# Substitutions at the interface of an antibody Fv with an Acidimicrobiia deaminase

## The starting design

The starting design is an antibody Fv that sits across a helical stretch of a deaminase from Acidimicrobiia and reaches the neighbouring strand and loops. All structures and binding effects described here are computational predictions, not measurements. Residues are numbered sequentially along each chain, not by an antibody scheme.

Target sequence: MAAPVGPYTPAVRAGPWLVCSGQVGITPGDTPVLAEGLDAQVRQAMANVAALLEGQGLGWRDVVKATVFLADIADYVAFNEVYVEALGDHRPARSVVAVAGLPLGALVEIEVWAYSGADTGG

Starting Fv: VH: QVQLQESGAGLVKPSETLSLTCGVAGGSIGIYLWSWIRQPPGKGLEWIGEISAKGRTYYNPSLKSRVTISVDTSKSQFSLKLSSVTAADTAVYYCARLDLITQGYMAYAYWGQGTLVTVSS VL: DIQMTQSPSILSASVGDRVTITCRASQSISDGLAWYQQKPGKAPTLVIYDATNLQSGVPSRFSGTESGTEFTLTISSLQPDDFATYYCQQLFKRPLTFGQGTKLEIK

The predicted pose of the binder on its target:
Amino acid sequence: MAAPVGPYTPAVRAGPWLVCSGQVGITPGDTPVLAEGLDAQVRQAMANVAALLEGQGLGWRDVVKATVFLADIADYVAFNEVYVEALGDHRPARSVVAVAGLPLGALVEIEVWAYSGADTGG
Amino acid sequence: QVQLQESGAGLVKPSETLSLTCGVAGGSIGIYLWSWIRQPPGKGLEWIGEISAKGRTYYNPSLKSRVTISVDTSKSQFSLKLSSVTAADTAVYYCARLDLITQGYMAYAYWGQGTLVTVSS
Amino acid sequence: DIQMTQSPSILSASVGDRVTITCRASQSISDGLAWYQQKPGKAPTLVIYDATNLQSGVPSRFSGTESGTEFTLTISSLQPDDFATYYCQQLFKRPLTFGQGTKLEIK
């Protein structure tokens, strides 16, 4: 993942936990931009989370808690559609809330906690 | 505790615009999705569309060209306009709040009592 | 659009019967299904949300199950108050479509 652009660390190890900064749907590459539209931003945000996890030898199946921030509650149904497609039958604990605004004018931001133990999620 | 009440004309002439208002009492418009759903006499329920407090709308594609849903947060109201009506638009019209009861999927836990609108040719 | 097909259209039963109403989705909808009860002249009322969760205030004789794209509403011992029309609705993808309804009548 790209280096942080502000006063934070993208992922922090605390014992067996990996605590990740929230991810918005910024595309990778030489000229990163927000993906266009809710579906693409959710997919990109989830991919950015996956990249943070992979840097520590983990994946989405190791996620125990996800916190999702939406710019508008009207996107809840569409968010779920993409999220369920990406996660299949994996169901981490989850909170979804609508907020007044997100960085860069993003439509979605996803924050996760992952557990690096052998029996995560069962 | 939250109560929804439909109001508007019960009789509309063909080719004119159906116009309804849903008043919301005992709660805030601010964080929910608000919907219109209709039921022709003796028939099933049809989802018309929804609006957020920020004015974001989503309409049933079958009605999209004729439907406008709007919200007035200062009056705790949202409204439906359906243009170019025909006899097929005769139905009981419900307003409803789309709720997130748990962190799963949404559902309609709160409904208005419904109002019959007849399109008479 | 996701089509929701209910069966049967009409179900005749007696008080005390166990009844099952079925709803099939035209594609996967995960757990995004609700069941509603509607009595004549009244608005629908929520019975089940998230396919299997009982709404507050609904009697425990109501239950929901899910298997793939097939969903059921079961009433374990039918009471007089349960004679009504029942609708399923998918909440997975807009437009948020309803089944055509099942009328539960006294035999």
């Amino acid at each position: 993942m790209a280096a942080p652009v502000g006063p934070y660390t993208p992922a922090v190890r605390a014992g067996p936990w990996l605590v990740c900064s929230g991810q918005v749907g910024i595309t990778p590459g030489d000229t990163p931009v927000l993906a266009e539209g809710l579906d693409a931003q959710v997919r990109q945000a989830m991919a950015n989370v996956a990249a943070l996890l992979e840097g520590q030898g983990l994946g989405w199946r190791d996620v125990v808690k996800a916190t999702v921030f939406l710019a508008d509650i009207a996107d809840y149904v569409a968010f779920n559609e993409v999220y369920v497609e990406a996660l299949g039958d994996h169901r981490p604990a989850r909170s979804v809330v609508a907020v007044a605004g997100l960085p860069l004018g993003a439509l979605v931001e996803i924050e996760v906690w992952a557990y690096s133990g052998a029996d995560t999620g069962g | 505790q939250v109560q929804l009440q439909e109001s508007g004309a019960g009789l509309v002439k063909p080719s004119e615009t159906l116009s309804l208002t849903c008043g919301v009492a005992g709660g805030s418009i601010g964080i929910y999705l608000w919907s219109w759903i209709r039921q022709p006499p003796g028939k099933g329920l049809e989802w018309i569309g929804e609006i957020s407090a920020k004015g974001r709308t989503y309409y049933n594609p079958s009605l999209k060209s004729r439907v406008t849903i709007s919200v007035d947060t200062s009056k705790s109201q949202f409204s439906l306009k359906l243009s170019s009506v025909t006899a097929a638009d005769t139905a009981v019209y419900y307003c409803a709040r789309l709720d997130l009861i748990t962190q799963g999927y949404m559902a309609y836990a709160y409904w208005g009592q419904g109002t019959l609108v007849t399109v008479s040719s | 659009d996701i089509q929701m097909t209910q069966s049967p259209s009409i179900l005749s039963a007696s008080v005390g019967d166990r009844v099952t109403i079925t709803c099939r989705a035209s594609q996967s909808i995960s757990d995004g299904l609700a069941w509603y009860q509607q009595k004549p002249g009244k608005a629908p009322t929520l019975v089940i949300y998230d396919a299997t969760n009982l709404q507050s205030g609904v009697p425990s004789r109501f239950s929901g199950t899910e298997s793939g794209t097939e969903f059921t509403l079961t009433i374990s011992s039918l009471q007089p108050d349960d004679f009504a029309t029942y609708y399923c609705q998918q909440l997975f993808k807009r437009p948020l479509t309803f089944g055509q309804g099942t009328k539960l009548e006294i035999k």

Heavy-chain Leu33 rests against target Ile73 and Ala74. In CDR-H2, heavy-chain Ser52 hydrogen-bonds to target Asp72, Lys54 to the target backbone at Ala71 and Val99, and Arg56 forms a salt bridge with target Asp75. CDR-H3 gathers around target Tyr76 and Asn80, while the light chain meets target Ala74, Val77, Glu81 and Arg91. Each candidate is compared with its parent, the best design up to that point.

## Heavy-chain M106L and A107V

Together, M106L and A107V in CDR-H3 leave predicted binding about the same, and the parent is kept. Leucine lies against target Tyr76 as methionine does, and neither residue at position 107 holds a steady target contact. Heavy-chain Gln103 gains packing against target Ser95, without evident benefit.

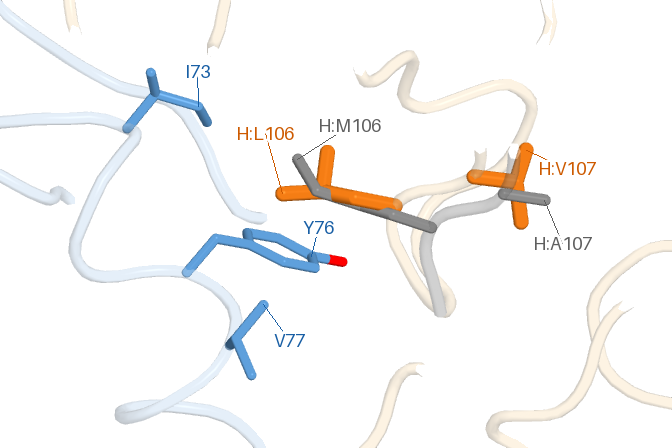
Heavy-chain M106L and A107V, with old side chains in gray, new ones in orange, and target Ile73, Tyr76 and Val77 in blue. Here and below, any dashes link polar atoms that lie close in one sampled model; the text counts only contacts that most of the models share.

## Light-chain R94H and L96F

With R94H and L96F in CDR-L3, the modelled interaction gets stronger, and this candidate becomes the parent. Histidine gives up arginine's hydrogen bond to the backbone of target Ala74 but still meets target Val77. Phenylalanine packs against that valine, which leucine only grazes. Better burial of this hydrophobic side chain may explain the gain, although neither substitution can be credited alone.

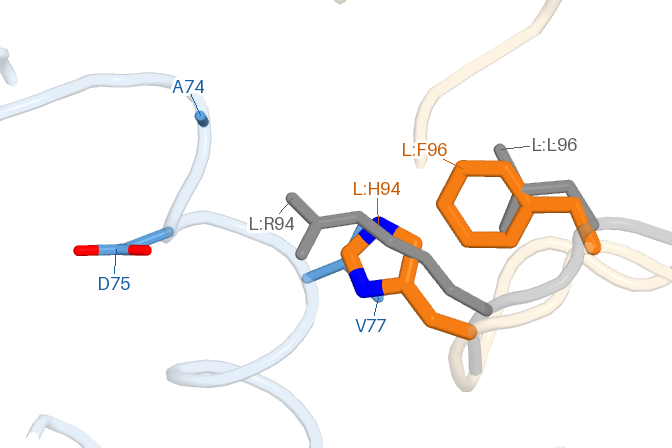
Light-chain R94H and L96F beside target Ala74, Asp75 and Val77.

## Heavy-chain D99E

D99E in CDR-H3 makes little predicted difference and is not carried forward. Neither acidic side chain steadily touches the target. Elsewhere, heavy-chain Met106 gains contact with target Val77, heavy-chain Gln103 loses its backbone hydrogen bond to target Tyr76, and light-chain Phe92 loses its packing against target Glu81 and Val84.

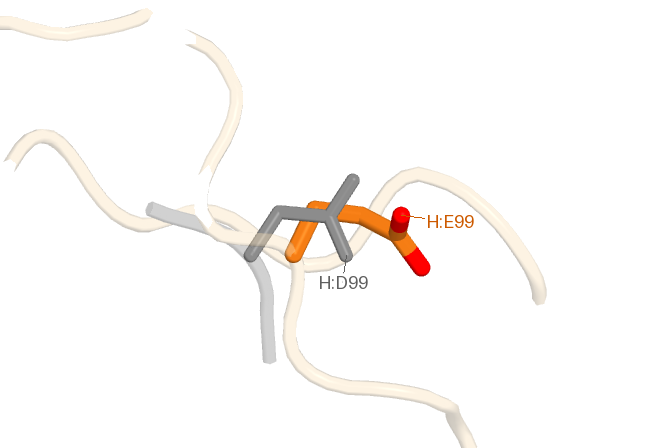
Heavy-chain D99E, with no target residue near enough to be drawn.

## Heavy-chain Y105D

Predicted binding holds level with Y105D in CDR-H3, so the parent stands. Its tyrosine only brushes target Asn80 and Val84, and aspartate makes no steady contact, suggesting that the ring contributes little. The surrounding contacts shift as they do with D99E, and heavy-chain Leu100 also reaches target Ile73.

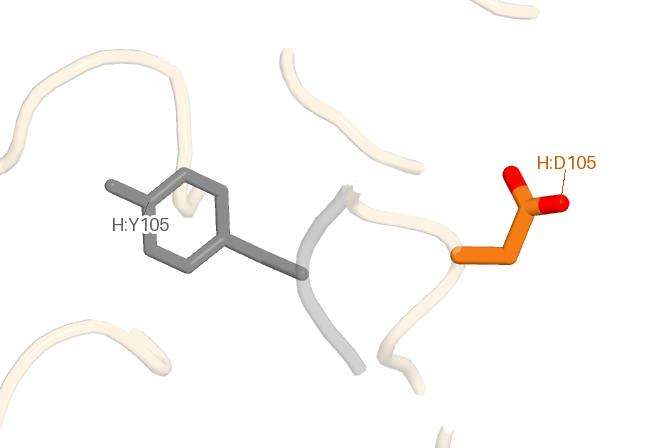
Heavy-chain Y105D, with the old binder laid onto the new pose and no target residue close enough to be drawn.

## Heavy-chain Y58H and L100F

Combining Y58H in CDR-H2 with L100F in CDR-H3 brings no clear predicted change, and neither is retained. Histidine keeps tyrosine's packing against target Ala74 and hydrogen bond to target Asp75, adding a hydrogen bond to the former's backbone and packing against the latter. Phenylalanine covers target Ile73 as well as Tyr76. Heavy-chain Met106 gains target Val77, while light-chain Phe92 loses target Glu81. Added contacts evidently need not improve a design.

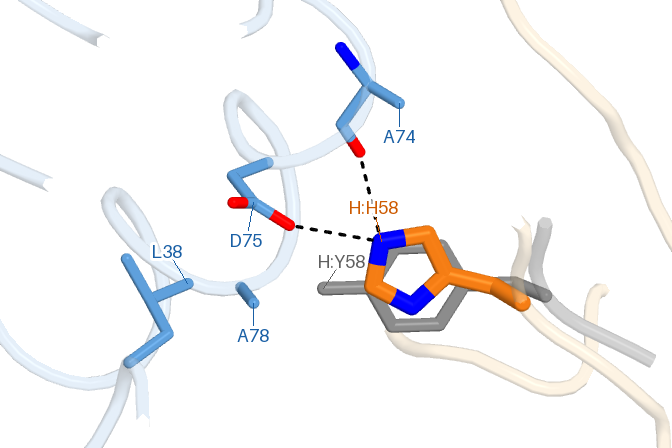
Heavy-chain Y58H among target Leu38, Ala74, Asp75 and Ala78.

## Light-chain K93R

K93R in CDR-L3 is predicted to be about neutral, so lysine stays. Both residues lie against target Glu81 and form a salt bridge with it, which suggests that either positively charged group serves.

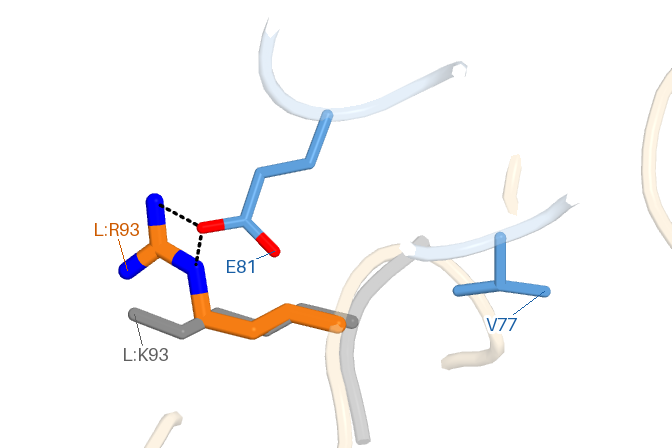
Light-chain K93R with target Val77 and Glu81.

## Heavy-chain L33G

L33G in CDR-H1 causes a large predicted loss and is discarded. Leucine packs against target Ile73 and Ala74, whereas the glycine variant cannot be placed reliably on the target, leaving its contacts unknown. Removing the side chain plausibly takes away hydrophobic support and may also loosen the loop.

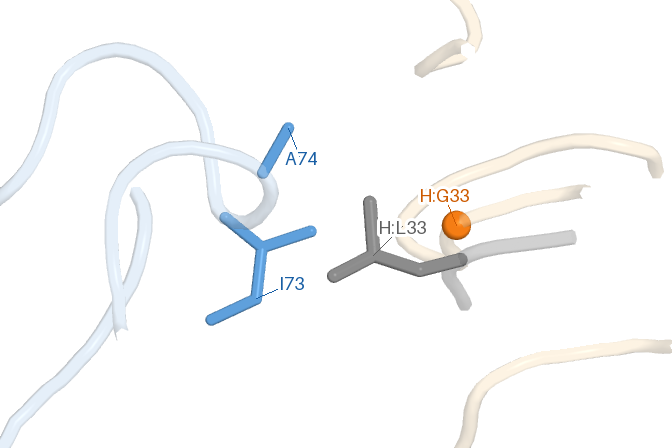
Heavy-chain L33G with target Ile73 and Ala74.

## Heavy-chain L33I

With L33I, the modelled interaction is about as strong as in the parent, which is kept. Isoleucine meets target Ile73 and Ala74 just as leucine does, so this nonpolar patch appears to tolerate different branching.

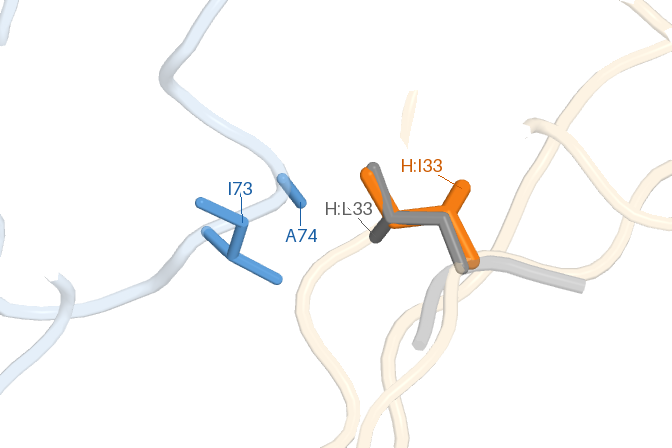
Heavy-chain L33I beside target Ile73 and Ala74.

## Light-chain S30F

S30F in CDR-L1 leaves predicted binding essentially unchanged and is set aside. In the parent, serine only skims target Val84 and Arg91. Phenylalanine packs against the valine, but that hydrophobic contact alone seems to add little.

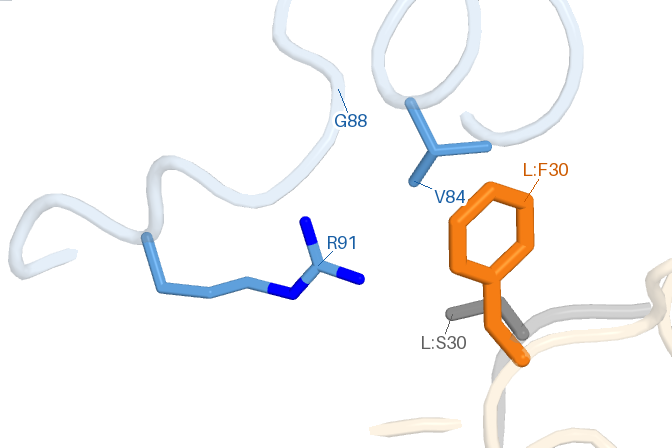
Light-chain S30F near target Val84, Gly88 and Arg91.

## Light-chain H94W

H94W in CDR-L3 is predicted to weaken binding, so histidine remains. Tryptophan keeps the contact with target Val77 and extends to target Ala78, but light-chain Phe92 loses its packing against target Val84. The larger ring may disturb how the loop sits on the helix.

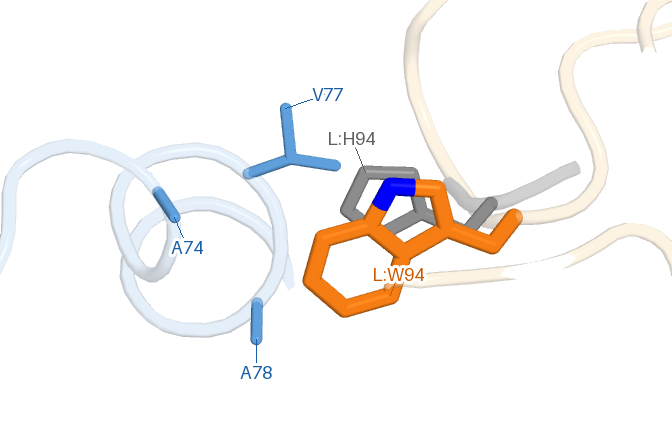
Light-chain H94W with target Ala74, Val77 and Ala78.

## Light-chain F92E

No clear predicted gain or loss follows from F92E in CDR-L3, and the parent is retained. Phenylalanine lies against target Glu81 and Val84, whereas glutamate merely grazes target Val77. Heavy-chain Leu100 and Met106 gain packing against target Ile73 and Val77, respectively, and heavy-chain Gln103 loses its backbone hydrogen bond to target Tyr76. The ring appears dispensable, so its lost contact is unlikely to explain the H94W result alone.

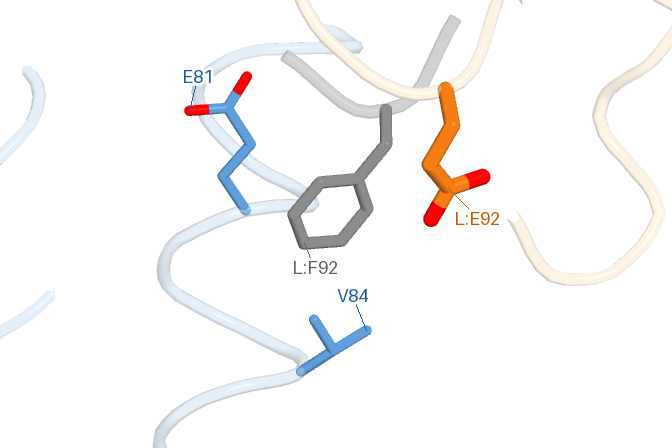
Light-chain F92E with target Glu81 and Val84.

## Light-chain S30D

S30D in CDR-L1 gives a predicted gain and is carried forward. Where serine makes only glancing contact, aspartate packs against target Val84 and forms a salt bridge with target Arg91 in a nearby loop. Since phenylalanine also reaches the valine without benefit, the charge pairing is the likelier cause.

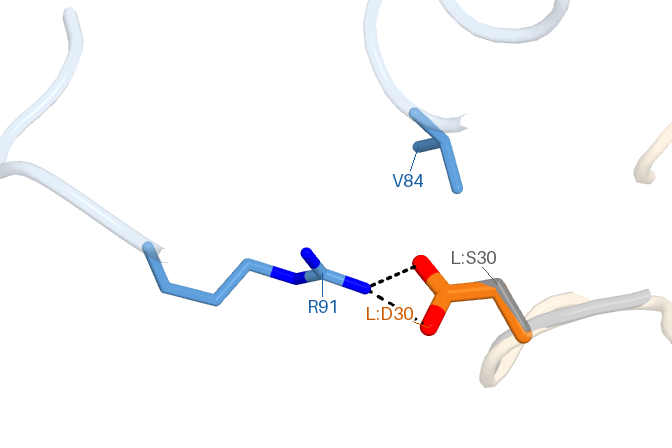
Light-chain S30D beside target Val84 and Arg91.

## Light-chain L91V

Against the new parent, L91V in CDR-L3 scarcely alters the modelled interaction and is not kept. Both side chains only brush target Val77, consistent with a marginal role at the interface.

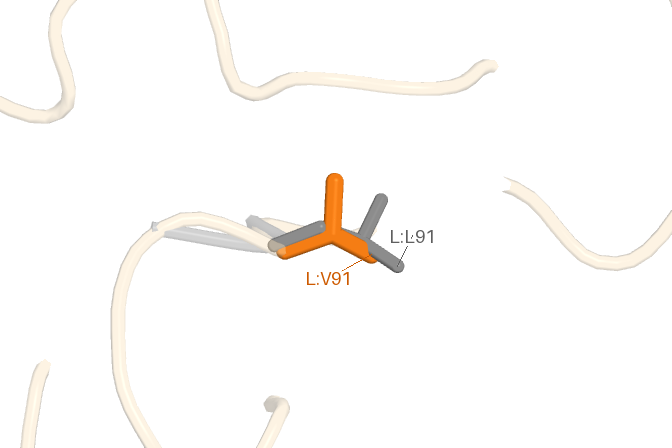
Light-chain L91V, with no target residue close enough to be shown.

## Heavy-chain R56K

R56K in CDR-H2 roughly matches the parent in predicted binding, and arginine stays. Lysine preserves the packing against target Asp72, Ala74 and Asp75, along with the salt bridge to the last. This acidic patch seems to accept either long, basic side chain.

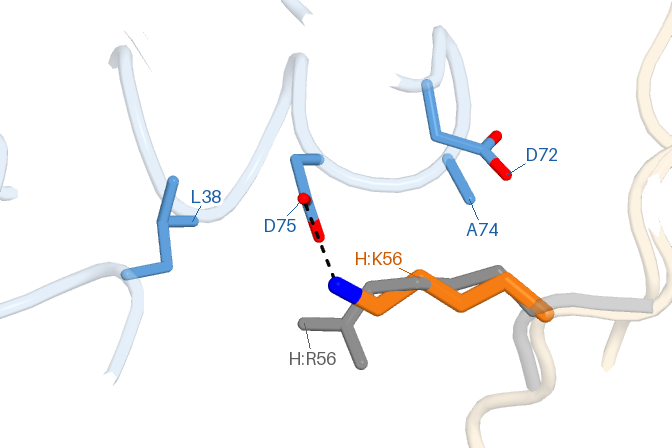
Heavy-chain R56K among target Leu38, Asp72, Ala74 and Asp75.

## Heavy-chain L33V

L33V in CDR-H1 is predicted to strengthen binding and is retained. Valine touches target Ile73 and Ala74, as leucine and isoleucine do, so the contacts do not explain the gain. Given the glycine result, one possibility is that the site needs a hydrophobic side chain but fits a compact one best.

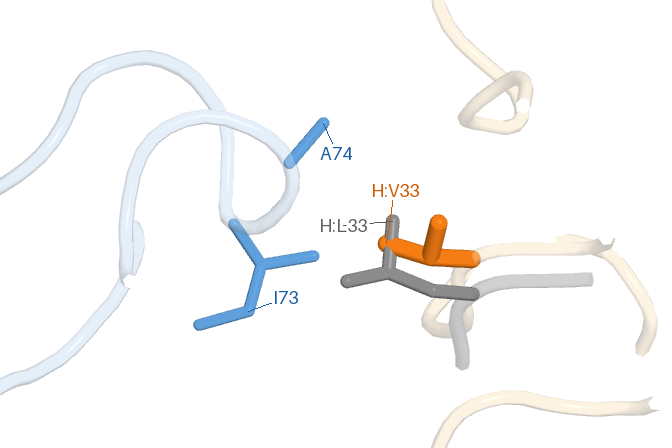
Heavy-chain L33V with target Ile73 and Ala74.

## The resulting design

The best design combines heavy-chain L33V with light-chain S30D, R94H and L96F. It shows a large predicted gain over the start, although its interface is modelled with only moderate confidence.

Final Fv: VH: QVQLQESGAGLVKPSETLSLTCGVAGGSIGIYVWSWIRQPPGKGLEWIGEISAKGRTYYNPSLKSRVTISVDTSKSQFSLKLSSVTAADTAVYYCARLDLITQGYMAYAYWGQGTLVTVSS VL: DIQMTQSPSILSASVGDRVTITCRASQSIDDGLAWYQQKPGKAPTLVIYDATNLQSGVPSRFSGTESGTEFTLTISSLQPDDFATYYCQQLFKHPFTFGQGTKLEIK

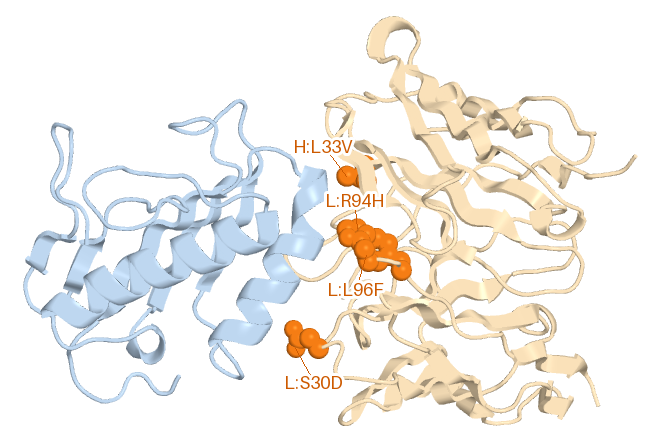
The final complex, with the target in pale blue, the binder in pale orange and side chains that differ from the start as orange spheres.

## What the target wants from a binder

The predictions favor close nonpolar packing along the target helix. This means a compact hydrophobic residue, valine among those tried, at heavy-chain position 33 against target Ile73 and Ala74, and hydrophobic residues at heavy-chain positions 100 and 106 against target Tyr76. Over target Val77, light-chain His94 and Phe96 are favored as a pair.

Around this core, the models favor complementary charges: aspartate at light-chain position 30 for target Arg91, and lysine or arginine at heavy-chain position 56 and light-chain position 93 for target Asp75 and Glu81, respectively. Hydrogen bonds from CDR-H2 and the CDR-H3 backbone complete the modelled interface, though their individual importance is not established.

The predictions argue against glycine at heavy-chain position 33 and tryptophan at light-chain position 94, and they give no reason to add aromatic bulk simply to touch more of the target.